# Nanobody variants against an ArnR1-like winged helix-turn-helix protein

The target is an archaeal ArnR1-like winged helix-turn-helix domain-containing protein.

Target sequence, possibly a single domain of the protein: MKVPQEKQKYRSKGRIFADILKAVQDEGKARTTHILYKSNLSHDRLSKYLINLEESGLLVRTEDGEKVLYEITDKGQRFIAEFKRMEAFADAFGLDI

Starting nanobody, numbered sequentially along the chain: EVQLVESGGGLVQPGGSLRLSCTTSTSLLNILLAGWYRQAPGKQRELVASIISSGKTAYADSMKGRFTISRDNARNTVFLEMNNLTTEDTAVYYCNARILPPDLTLPEYWGQGTQVTVSS

Structure prediction before any mutation:
Amino acid sequence: MKVPQEKQKYRSKGRIFADILKAVQDEGKARTTHILYKSNLSHDRLSKYLINLEESGLLVRTEDGEKVLYEITDKGQRFIAEFKRMEAFADAFGLDI
Amino acid sequence: EVQLVESGGGLVQPGGSLRLSCTTSTSLLNILLAGWYRQAPGKQRELVASIISSGKTAYADSMKGRFTISRDNARNTVFLEMNNLTTEDTAVYYCNARILPPDLTLPEYWGQGTQVTVSS
């Protein structure tokens, strides 16, 4: 019996950023561990993306006692909106960015 | 600032071929979505072909089979190969790119355009 091989999901760097931002947006305030599970990234890779997103102003990092929480900014929301618009445009032609 | 420079336009007879080039000042790996558009006199600008970072391509229905978009990452160049040209292909052809810069703003850039004229 030949089980259909699940297609390996390619993700551009832009898609990865959008996935992280969406995970945070959906939670409102998101813990790193929650983002890790939602983004399907290694811990090391996620840590580097989160630093980049914070430094670029797309996320805000806060500490609440021993917890680290992330929240999306207006700039982060604009990124999601623009990426979604690009995605919809490309999808109309059969492209998955 | 990213620069897109088109070249390769010109005058060609019906049935002929041309290859357009769009050279970018940034690595093509920074480009999420690139494409070729055209605008004939008195008409709206229309999509011709697109290519994404994975290398997958798409075409407007009317260009399918005659035009091919491709890229050369080493030369930072996106190409449009146009075959079986007709007078209806006469237009200015524009390169467009949406990139992922370090500040994560997803800006869009246009080239200056290159004229393609198909005439007997």

All structures and binding effects described here are computed, and none has been measured.

## 1. L28V and R98F

Note on L28V with R98F: predicted binding goes up. Binder position 28, in CDR1, makes no lasting contact as leucine or valine. In CDR3, R98 forms a salt bridge with target E82 and touches M86, but lies near the like charge of target R85. F98 gives up the bridge and rests against target R85, M86 and F89.

Elsewhere, binder L33 reaches target A90 and I97, and binder E108 pairs with target R85. Binder P102 loses its backbone hydrogen bond to target S56, and binder L104 leaves target F79. Trading charge repulsion for nonpolar packing plausibly helps, though neither replacement is tested alone. Both are kept, and this mutant becomes the incumbent.

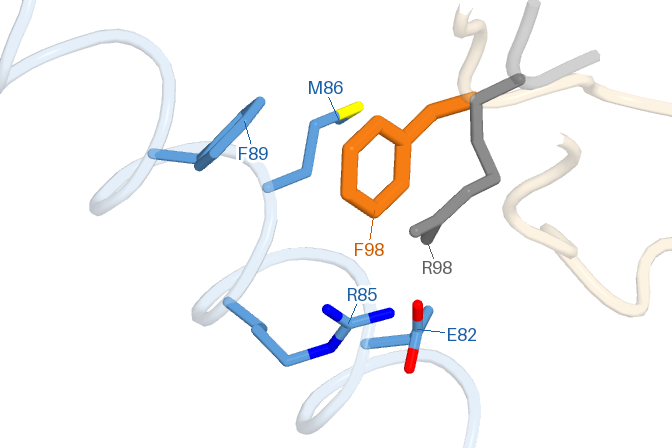
R98F with target E82, R85, M86 and F89, showing the old side chain in gray, the new one in orange and target residues in blue. These views use one predicted model apiece and draw its polar contacts as dashes; the discussion ignores those that don't recur across predictions.

## 2. N30E

The predicted affinity conferred by N30E exceeds that of the incumbent. In CDR1, N30 only grazes target S12. E30 lies against target S12 and K13 and hydrogen-bonds to the backbone of K13 and G14, where a loop runs into a helix. The first turn of a helix exposes backbone NH groups, so the longer, negatively charged side chain probably works as a cap. E30 joins the incumbent.

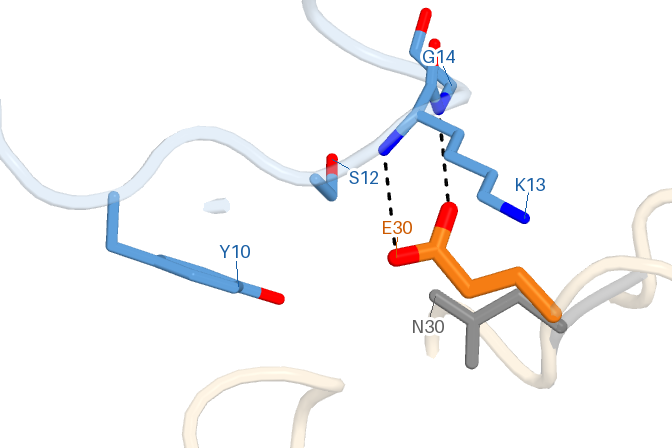
N30E beside target Y10, S12, K13 and G14.

## 3. S54D

Should S54D be adopted, the target is expected to be held about equally tightly. Serine and aspartate at this CDR2 position both sit against Y10, in a target loop. The added charge finds no partner, which may be why it makes little difference. The incumbent keeps S54.

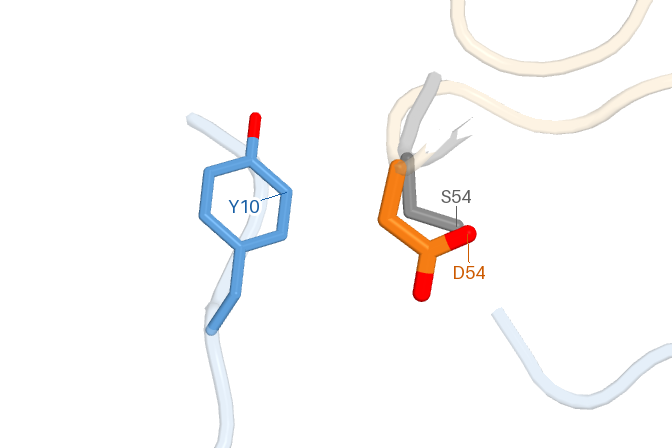
S54D next to target Y10.

## 4. L106P

Note on L106P: predicted binding goes down sharply. L106, in CDR3, covers F79, E82 and F83 along a target helix. Proline still meets the first two but falls short of F83, and the binder's framework Y37 loses target F93. Proline also restricts the backbone, so the cost could reflect a distorted loop as well as lost hydrophobic packing. L106 stays.

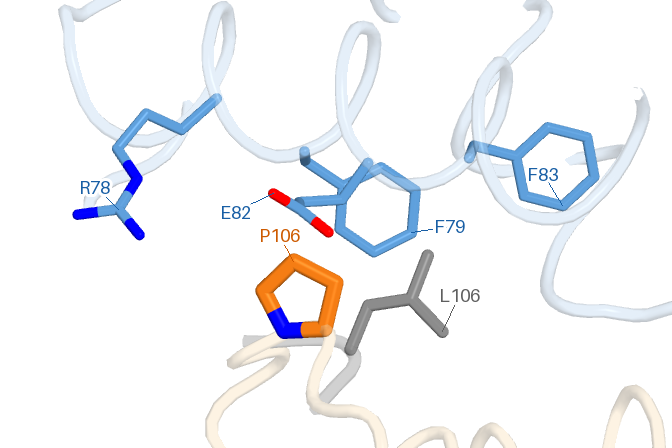
L106P with target R78, F79, E82 and F83.

## 5. L33W

The computed affinity conferred by L33W roughly equals that of the incumbent. L33, in CDR1, touches target M86, A90 and I97, whereas tryptophan settles against target F89 instead. Binder L32 parts from target G14, and binder Y37 from target F89 and F93. In exchange, binder L104 gains target F79 and binder L106 gains target M86. These shifts appear to cancel, and the incumbent is unchanged.

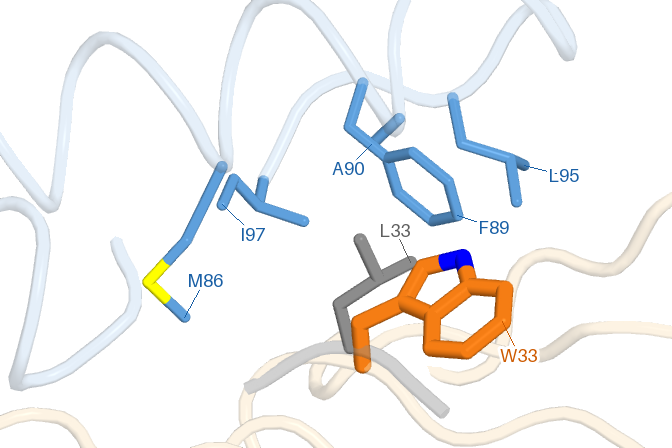
L33W among target M86, F89, A90, L95 and I97.

## 6. L33F

Should L33F be adopted, the target is predicted to be held more weakly. Phenylalanine keeps target M86 and A90 and adds F89, but gives up I97, while binder Y37 loses target F93. Size alone is no explanation, since the larger tryptophan is tolerated despite losing those same contacts. One possibility is that phenylalanine lacks the compensating CDR3 packing seen with tryptophan. L33 is retained.

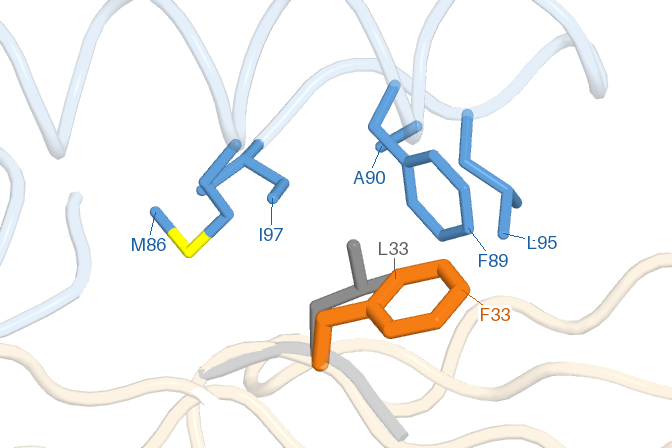
L33F among target M86, F89, A90, L95 and I97.

## 7. F98Y and E108D

Note on F98Y with E108D: modelled binding goes down. Both replacements lie in CDR3. Of the target residues that F98 touches, R85, M86 and F89, tyrosine keeps only M86. The shorter D108 loses the salt bridge to target R85 and has no steady partner, although it also escapes the like charge of target E82. Binder Y37 again leaves target F93. Either replacement could be responsible, since each loosens the hold on target R85. Neither is kept.

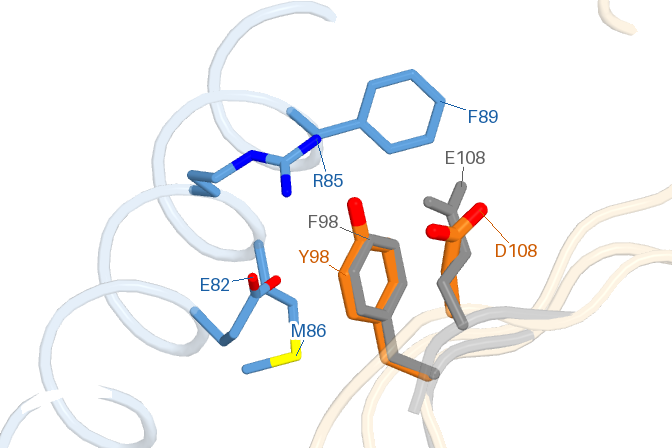
F98Y and E108D with target E82, R85, M86 and F89.

## 8. L33F and F98Y

The predicted affinity conferred by L33F with F98Y trails that of the incumbent. As before, binder F33 trades target I97 for F89, and binder Y98 retains only target M86. Binder Y37 loses target F93, and binder E108 is no longer close to target E82. The tyrosine hydroxyl may sit poorly on this largely nonpolar patch, but L33F is already unfavorable alone, so the share due to F98Y is unknown. The incumbent stands.

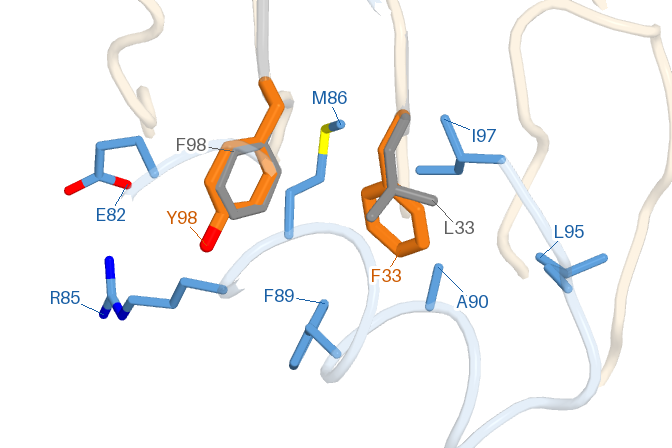
L33F and F98Y with target E82, R85, M86, F89, A90, L95 and I97.

## 9. S54G

Should S54G be adopted, the modelled hold on the target will be about the same. With no side chain, this CDR2 position only brushes target Y10, and nearby binder I52 loses target I97. Together with S54D, this suggests that the side chain at 54 contributes little. Serine remains.

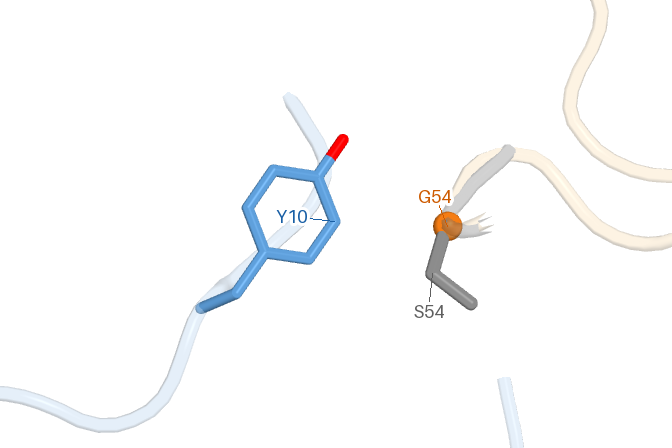
S54G next to target Y10.

## 10. L104M

Note on L104M: computed binding goes down. L104, in CDR3, nestles among target F17, L53, S56 and L58. Methionine keeps F17, S56 and L58 but exchanges the nonpolar L53 for the polar N52. Branched leucine probably fills this hydrophobic site better than a linear, more flexible chain does. The incumbent keeps L104.

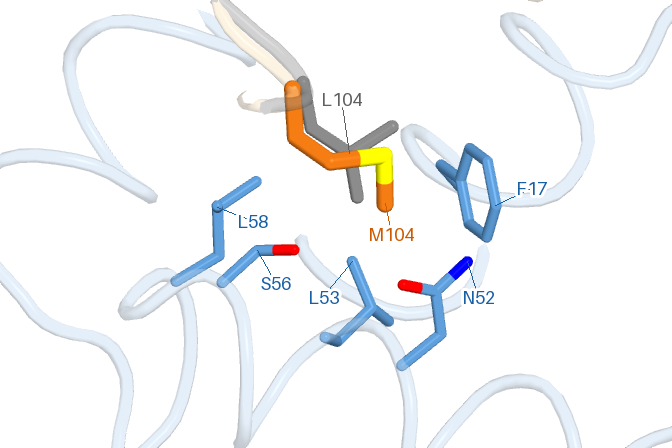
L104M among target F17, N52, L53, S56 and L58.

## 11. F98M

The predicted affinity conferred by F98M about matches that of the incumbent. Methionine preserves the CDR3 contacts with target M86 and F89, though not with R85. Around it, binder L32 and L33 leave target M86 as binder L106 reaches it, and L33 swaps target I97 for F89. An aromatic ring thus seems dispensable at 98 if another sizeable nonpolar side chain covers the patch. With no clear gain, F98 stays.

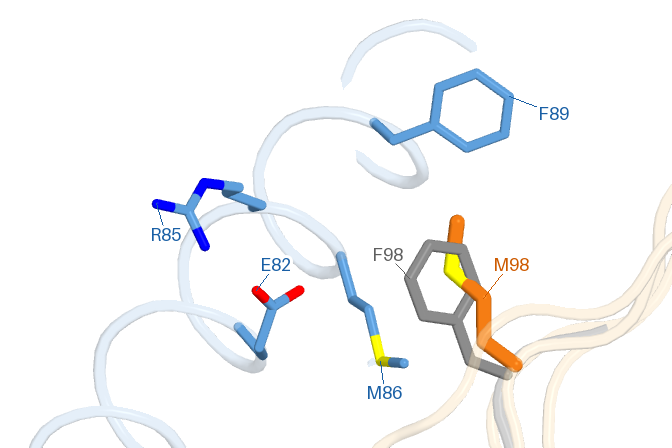
F98M with target E82, R85, M86 and F89.

## 12. E30T and F98V

Should E30T and F98V be adopted, the target is expected to be held more weakly. In CDR1, T30 loses the contacts with target S12 and K13 and the hydrogen bonds to the K13 and G14 backbone. In CDR3, V98 touches only target M86. Binder Y37 comes away from target F89 and F93, and binder E108 from the vicinity of target E82. Both new side chains look too short for their sites, but their effects cannot be separated. Both are dropped.

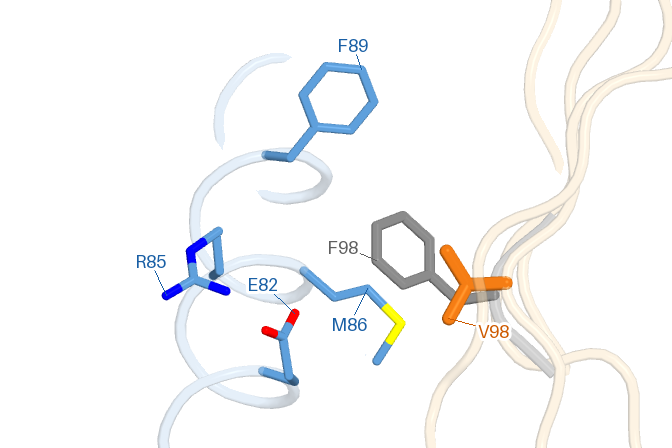
F98V with target E82, R85, M86 and F89.

## 13. L100F and D103K

Note on L100F with D103K: predicted binding falls steeply. In CDR3, L100 lies against target K13, F17 and F79, and phenylalanine keeps the last two while exchanging K13 for L58. D103 makes a backbone hydrogen bond to target K75, which disappears with lysine. Binder L29 gains target F17, but binder Y37 loses target F93 and binder F98 loses target R85.

The larger ring may crowd its site, and a positive charge near target K75 may push the loop away. This mutant cannot distinguish the two explanations, and the incumbent stands.

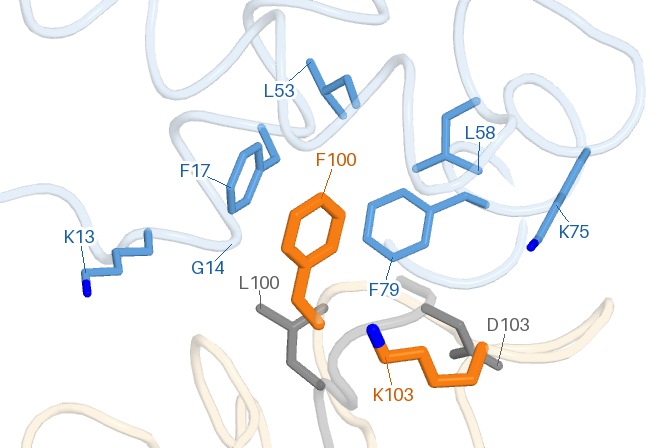
L100F and D103K with target K13, G14, F17, L53, L58, K75 and F79.

## 14. E108P

The computed affinity conferred by E108P falls below that of the incumbent. Proline at this CDR3 position just skims target E82 and cannot form the salt bridge to target R85. Binder F98 also loses target R85 and binder Y37 loses target F93, while binder L33 gains target F89. The bridge seems to be worth more than relief from the like charge of E82, although proline's backbone constraint may contribute too. E108 is retained.

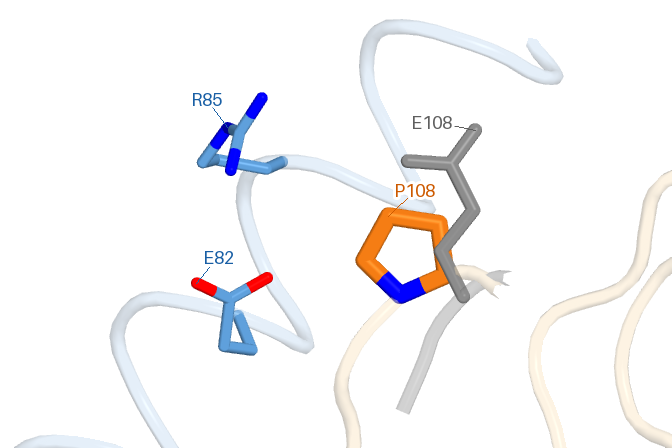
E108P near target E82 and R85.

## 15. S54N and E108D

Should S54N and E108D be adopted, the predicted hold on the target will be weaker. In CDR2, N54 rests against target Y10 just as serine does. In CDR3, D108 this time keeps the salt bridge to target R85 while avoiding E82, so the contacts do not explain the decline. The tolerance of position 54 to other replacements casts suspicion on E108D, but it is never tested alone. Neither is carried forward.

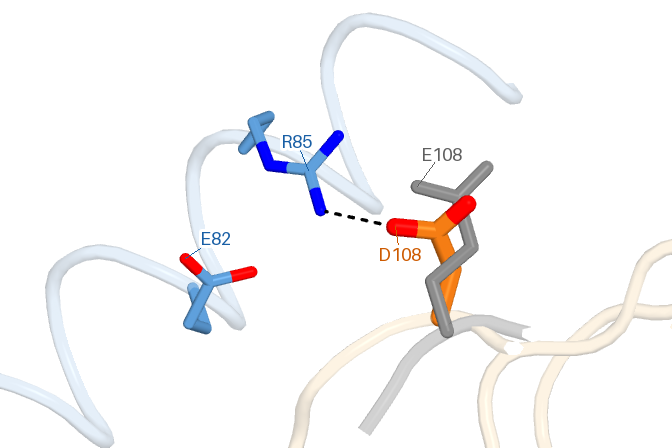
E108D near target E82 and R85.

## 16. L29Q and E30T

Note on L29Q with E30T: modelled binding goes down. In CDR1, L29 has only a glancing contact with target K13, and glutamine has none that lasts. T30 again gives up the packing against target S12 and K13 and the backbone hydrogen bonds, while binder L106 gains target M86. Given the benefit of N30E alone, losing the helix cap is the likelier cause, though L29Q may share in it. The incumbent is unchanged.

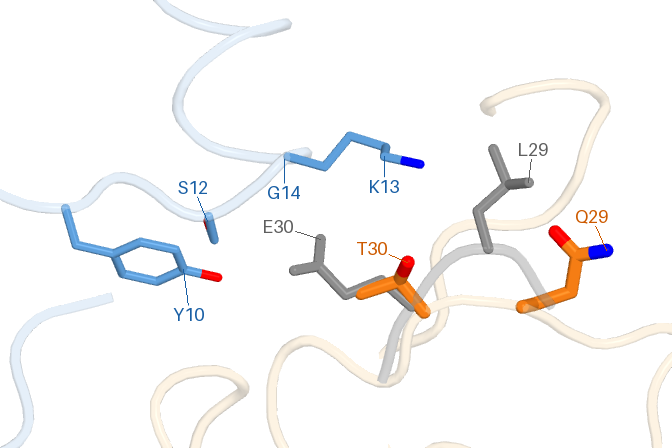
L29Q and E30T with target Y10, S12, K13 and G14.

## 17. P101L

The predicted affinity conferred by P101L exceeds that of the incumbent. Neither proline nor leucine at this CDR3 position is in sustained contact with the target. The differences appear elsewhere, as binder L32 gains target F83 and binder L106 gains target M86. Removing proline may let the loop settle more snugly, though that is an indirect inference. L101 is kept.

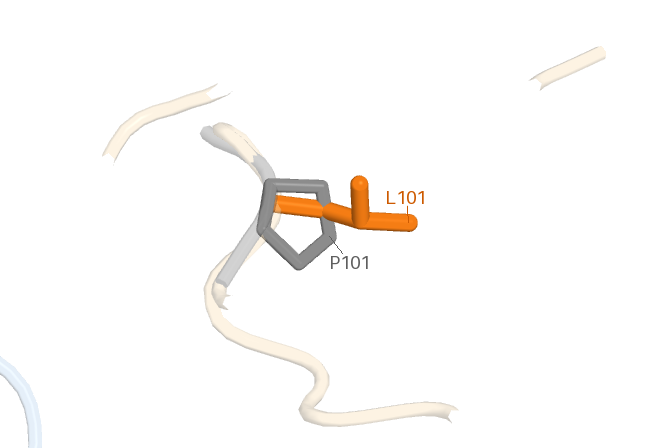
P101L, with no target residue close enough to be drawn.

## The best design and what the target wants

The best design carries L28V, N30E, R98F and P101L. It is predicted to bind far better than the starting nanobody, and its interface is modelled with confidence.

Final sequence: EVQLVESGGGLVQPGGSLRLSCTTSTSVLEILLAGWYRQAPGKQRELVASIISSGKTAYADSMKGRFTISRDNARNTVFLEMNNLTTEDTAVYYCNAFILLPDLTLPEYWGQGTQVTVSS

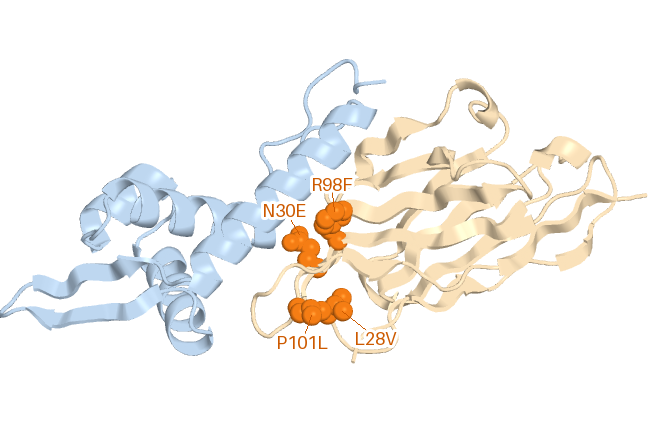
The final complex, with the target in pale blue, the binder in pale orange and the side chains that differ from the start as orange spheres.

The predictions favor broad hydrophobic coverage of the target. Binder L100 and L104 surround target F17, while binder L32, L33, F98 and L106 cover the helical face from target F79 to A90. Leucine is the preferred choice at 104 and 106, and remains the safer one at 33 and 100. Position 98 suits a sizeable nonpolar side chain, either phenylalanine or methionine. Binder Y37, L47, I52 and A58 extend the coverage over target F89, F93, L95 and I97, though none of them is varied here.

Among polar contacts, the predictions favor glutamate at binder 30 for the backbone of target K13 and G14, and glutamate at 108 for target R85. Binder D103 is also worth keeping for its backbone hydrogen bond to target K75. Position 54 tolerates serine, aspartate or glycine, and 101 does better as leucine than as proline without touching the target.

The predictions argue against proline at binder 106 or 108, methionine at 104, phenylalanine at 33, and especially L100F combined with D103K. Threonine at 30, tyrosine or valine at 98 and aspartate at 108 also call for caution, although they are disfavored only in combination with other replacements.